# Fitting a nanobody to the strands of a DsbD domain

A protein surface made mostly of β-strands poses a chemical problem: a binder must cover nonpolar side chains while finding partners for any backbone polar groups it buries. Here the target was a Deinococcus protein containing a thiol:disulfide interchange protein DsbD N-terminal domain, and the binder was a nanobody. All structures and changes in binding were computed, and none was checked by experiment.

Target sequence: MKRFLVLALLASQAGAASPLASVRVQVEGSAALTFNHRAQNTLTLRTPWGTQQAVFSGTPYAPDPGNYWGHLSPLTLKIKLPEGVAAGRYPVSVSANLYLCDQRAHLCTVRTAQASGEMTVGQASARLDLLLTLPTFTLLP

Starting nanobody: QVQLVESGGGLVQAGGSLRLSCAASGFDFGISVFAWYRQAPGKEREWVAAIVVNKGITKYADSVKGRFTISRDNAKNTVYLQMNSLKPEDTAVYYCYVGSNGDYWGQGTQVTVSA

In silico complex, binder last:
Amino acid sequence: MKRFLVLALLASQAGAASPLASVRVQVEGSAALTFNHRAQNTLTLRTPWGTQQAVFSGTPYAPDPGNYWGHLSPLTLKIKLPEGVAAGRYPVSVSANLYLCDQRAHLCTVRTAQASGEMTVGQASARLDLLLTLPTFTLLP
Amino acid sequence: QVQLVESGGGLVQAGGSLRLSCAASGFDFGISVFAWYRQAPGKEREWVAAIVVNKGITKYADSVKGRFTISRDNAKNTVYLQMNSLKPEDTAVYYCYVGSNGDYWGQGTQVTVSA
């Protein structure tokens, strides 16, 4: 008898969604392509409720570790949700401004890489995984 | 020099339609997430609809599903809110929000729905 009363009260009090959503972003790596360590390789996350920014770090480029990342480490951003957001799937977009250098050709450029998806907001913990891709033959003459 | 200019508000009878426009400039339209918000007198601002411009992925608040449609015109850098079957409860100032390289808000456009 008392067990059903407790379950009913818990169900009625669990109306608001908890902010249990995150986005993990990876940047596609390549042996020929490095990232300027002295520039901000900036990720921007866009949601219906606002933007968030972070700067990638990474694994140093062994031949010149003070100036270049050889690979960028994944970034995980927890989404800042306003109170009372209903459970569901919500559109999100990410982009990164990436300061690329081709060590073979000694050429550098700035590129924007982009991905988008739907973030699940609800009772269950959720992570959206996104991959930012780079062109295969980006800087070789 | 980001600019958001809302238009298309006005007075309409219940059951009528309006189309709001949010013309955008000064940022990369294609990577952006747009949303419409509204605020009725004496109430908090509430989210209404959102779109990821490049994919056209949309989401609506339950109160407007089936009546409102968010869309975009990439050639004009413009996002629309088509509002059909309007109710007096839809009376509010409607604001365009964009997330691009930061957060930007329009000035708002008044929508008034008479009984």

Residues are numbered sequentially along each chain, without an antibody numbering scheme. All substitutions were in the nanobody, and each design was compared with the working design, the best one so far.

## The target's P48 loop and neighboring strands

V33W/A50S was strongly disfavored by the calculation. Binder V33 had packed against target R46, T47 and P48, with binder A50 also against P48, but the variant could not be placed reliably. Tryptophan may have crowded the site, or serine may have suited the proline ring poorly.

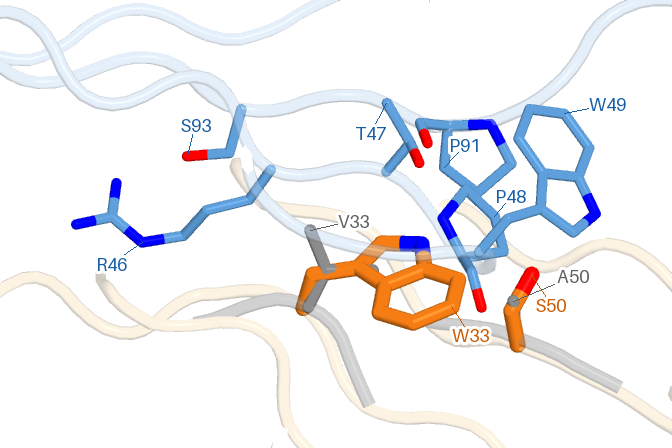
V33W/A50S laid onto the earlier pose near target R46, T47 and P48, with old side chains gray, new ones orange and target residues blue. Only one of the repeated predictions is pictured each time, with dashes for its possible hydrogen bonds; the text counts only contacts that most of the models share.

K55S left predicted binding about the same. Lysine and serine both merely grazed target S116, suggesting that the long, charged side chain contributed little. The starting nanobody remained the working design.

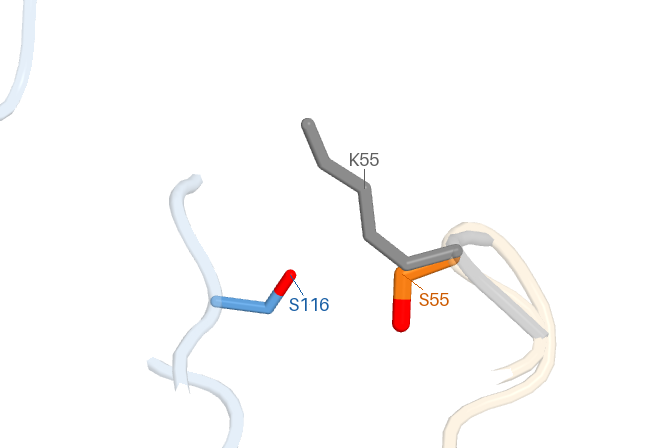
K55S beside target S116.

V33T/N101H/D103E was a much poorer predicted binder, with no dependable pose. Originally, the backbone of binder N101 hydrogen-bonded to target Q53, and binder D103 to the side chain and backbone of target T51. Glutamate's extra length could have disturbed this geometry, although threonine's polarity at 33 or histidine's bulk could also have mattered.

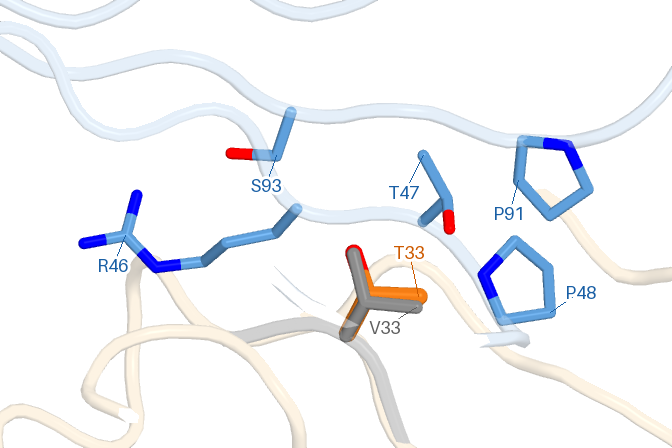
V33T laid onto the earlier pose near target R46, T47 and P48.

G30A/I31V/S100G was far inferior by the score, and its placement was uncertain. Binder G30 had only brushed target Q114, whereas I31 packed against target R46 and Q114, and the backbone of binder S100 hydrogen-bonded to R46. Reduced packing or altered loop flexibility were plausible causes.

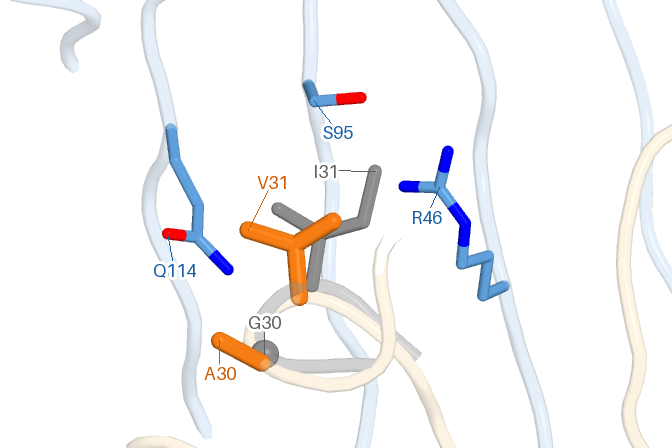
G30A/I31V laid onto the earlier pose near target R46 and Q114.

V52I/G102E was predicted to destabilize the complex greatly. Binder V52 had rested on target P91 and V92, and G102 lay at the edge of target T51. Both replacements added bulk, but without a trustworthy pose neither could be singled out.

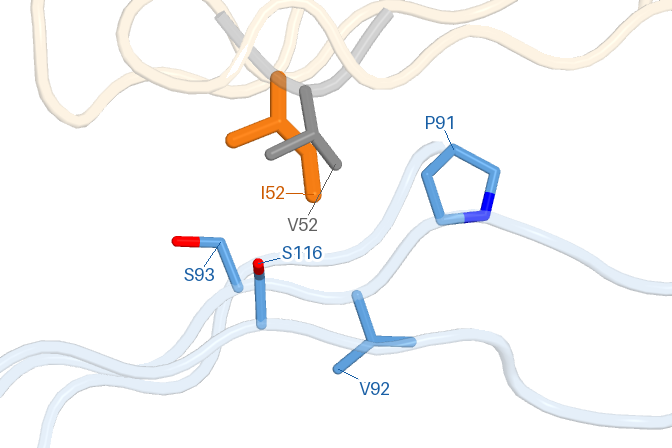
V52I near target P91, V92 and S93.

I31D alone made a far poorer predicted binder, for which no convincing pose emerged. Isoleucine had packed against target R46 and Q114 while its backbone hydrogen-bonded to target S93. Aspartate might seem a natural partner for arginine, but the result suggested that this position needed nonpolar contact with the hydrocarbon portions of those long side chains.

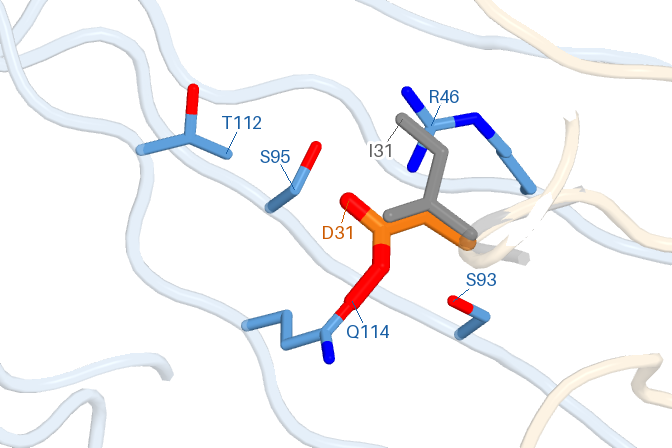
I31D near target R46, S93 and Q114.

G30L/V52A/G99L was heavily disfavored, leaving the binding geometry unresolved. The two binder glycines had made only marginal contact, G30 with target Q114 and G99 with target R46 and T51. Leucine may have been too large at either position, though the trimming of binder V52 could not be assessed separately.

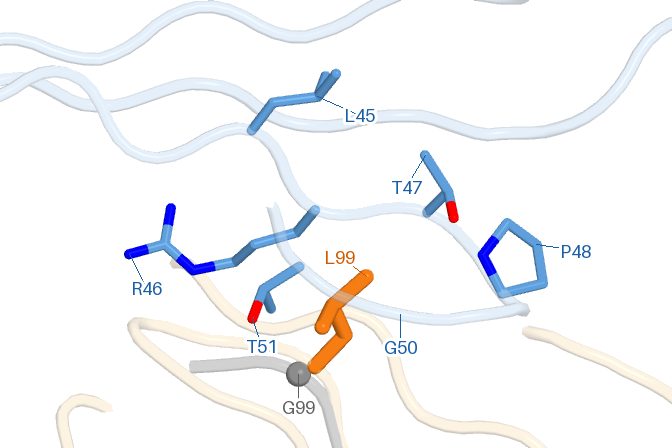
G99L laid onto the earlier pose near target R46, G50 and T51.

By the score, V52T/K59R/G99A was markedly inferior, and it too lacked a credible pose. Binder K59 had lain along target R89, Y90 and P91. Arginine's broader tip might have fitted poorly there, but the variant also put a hydroxyl near target P91 and a methyl near target T51.

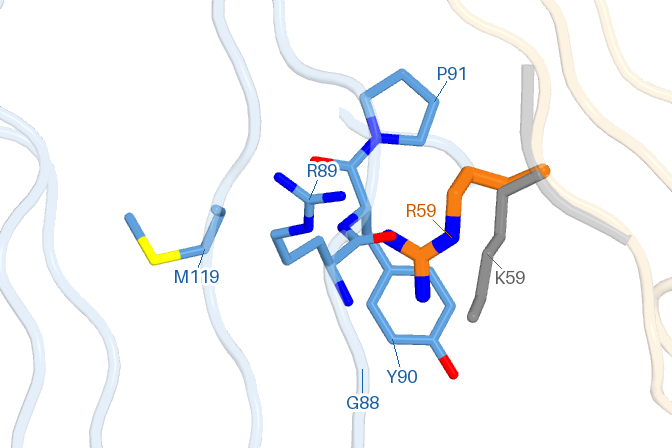
K59R laid onto the earlier pose near target R89, Y90 and P91.

V33I/N54I/D103N was predicted to destabilize the complex severely, and its contacts could not be read with confidence. Isoleucine could not supply the side-chain hydrogen bonding of binder N54, which had engaged target Q114. Asparagine at 103 removed the charge from a partner of target T51.

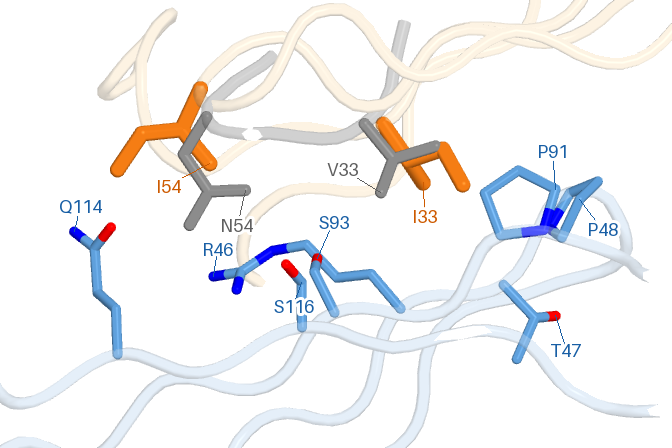
V33I/N54I near target R46, P48, Q114 and S116.

I31T/K55Q/I57N was also strongly disfavored. Binder T31 made a backbone hydrogen bond to target R46 but lost isoleucine's packing and its bond to target S93. Binder N57 only skimmed target P91, G117 and E118, where isoleucine had packed. Binder Q55 gained packing and a hydrogen bond with target S116, apparently too little to offset the lost nonpolar contact.

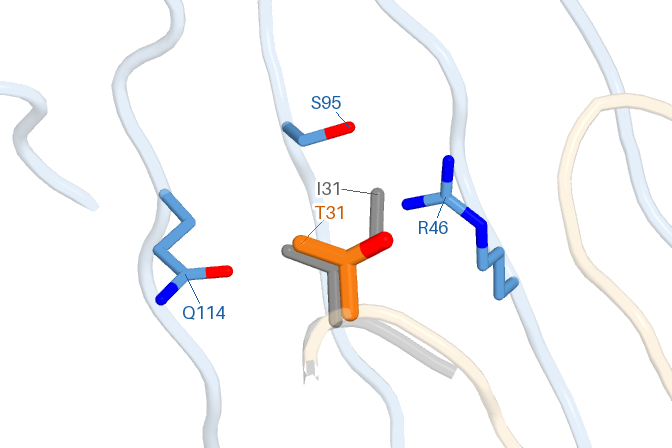
I31T near target R46, S95 and Q114.

V33I on its own was essentially neutral by the score. Isoleucine kept valine's contacts and reached target P91, while binder V52 lost its packing on target V92. The substitution was not retained, but its tolerance suggested that the earlier V33I/N54I/D103N result involved position 54 or 103.

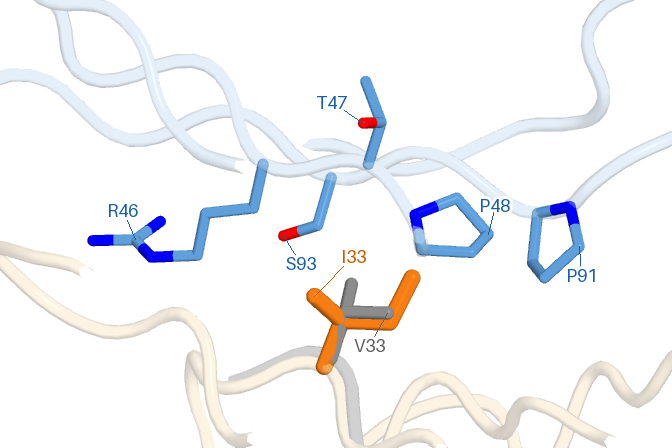
V33I near target R46, T47, P48 and P91.

## The target's strand around G117

I57L gave a better predicted binder and became the working design. Isoleucine had packed on target P91, G117 and E118, whereas leucine packed only on G117, and binder V33 lost contact with target T47 and P48. The contacts did not explain the gain.

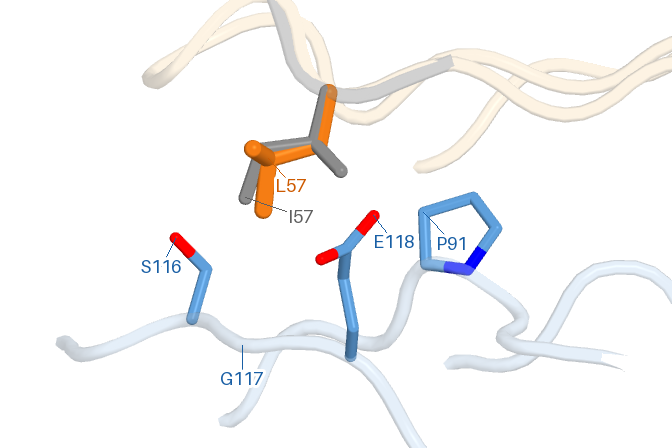
I57L near target P91, G117 and E118, with the old binder laid onto the new pose.

## The flanking strands at target T51 and S116

G99S/N101D was predicted to stabilize the complex, and both substitutions were carried forward. Where glycine had made slight contact, binder S99 packed on target R46 and hydrogen-bonded to target T51 and the G50 backbone. The backbone of binder D101 bonded to target Q53, and binder V33 regained its lost contacts. Serine's hydroxyl, absent from the leucine and alanine tried earlier, offered a plausible explanation, but its effect was not isolated.

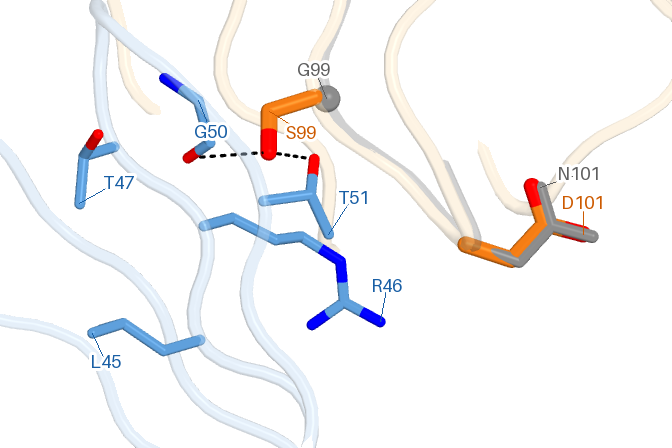
G99S/N101D near target R46, G50 and T51.

The calculation neither favored nor disfavored K55G, which was not kept. Binder K55 by then hydrogen-bonded to the backbone of target S116, while glycine made no lasting contact. As with K55S, lysine appeared dispensable.

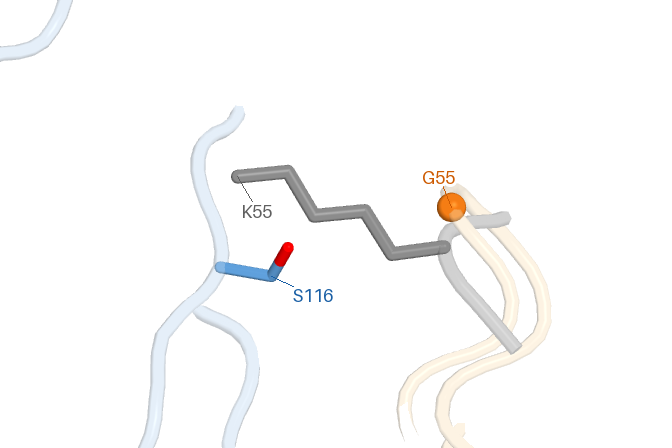
K55G beside target S116.

V52A/N54S/S100A was superior by the score and was adopted. Binder S54 preserved the hydrogen bond that N54 now made to target S116, and A100 preserved the backbone bond to target R46. Binder A52 drew back from target P91 as A50 gained packing there, and V33 reached target S93. Smaller side chains may together have let the surfaces settle. V52A had also appeared in a strongly disfavored design, so its value could not be judged apart from its companions.

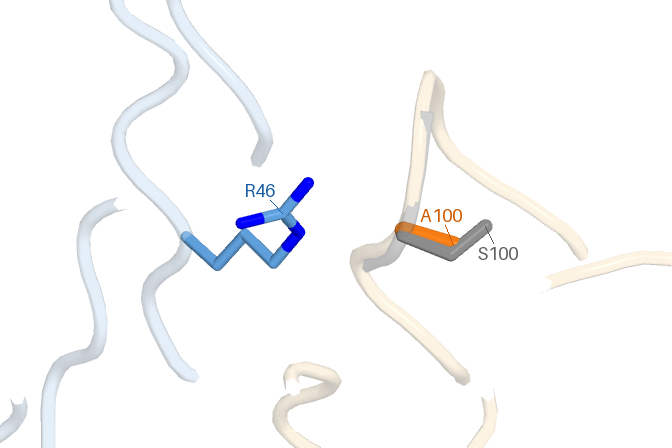
S100A beside target R46.

## What the target asks of a binder

The best design overall carried V52A/N54S/I57L/G99S/S100A/N101D. It was a far better predicted binder than the starting nanobody, with a confidently modelled interface.

Final nanobody: QVQLVESGGGLVQAGGSLRLSCAASGFDFGISVFAWYRQAPGKEREWVAAIAVSKGLTKYADSVKGRFTISRDNAKNTVYLQMNSLKPEDTAVYYCYVSADGDYWGQGTQVTVSA

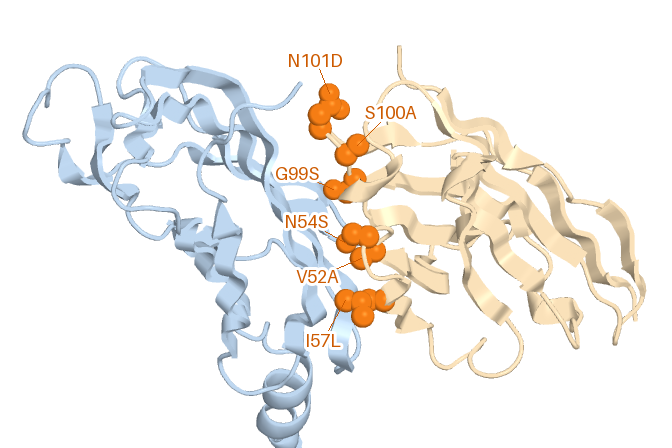
The final complex, with the target pale blue, the binder pale orange and side chains that differ from the start as orange spheres.

The predictions favored nonpolar packing combined with hydrogen bonds along the target's strands. On the binder, that meant isoleucine at 31 against target R46 and Q114, valine or isoleucine at 33 near target P48, and leucine at 57 over target G117. Binder Y37 and Y97 bonded to the target backbone at P48 and G50, and W47 and K59 packed on target Y90, though none was varied alone.

The favored combinations placed small polar residues at binder 54, 99 and 103, facing target S116, G50 and T51, with backbone bonds from 100 to 102 and alanine at 52. Position 55 tolerated serine or glycine. The clearest thing to avoid was aspartate at 31. Large residues at 30, 33, 99 or 102, and polar ones at 33 or 57, also warranted caution, although they were disfavored only alongside other substitutions.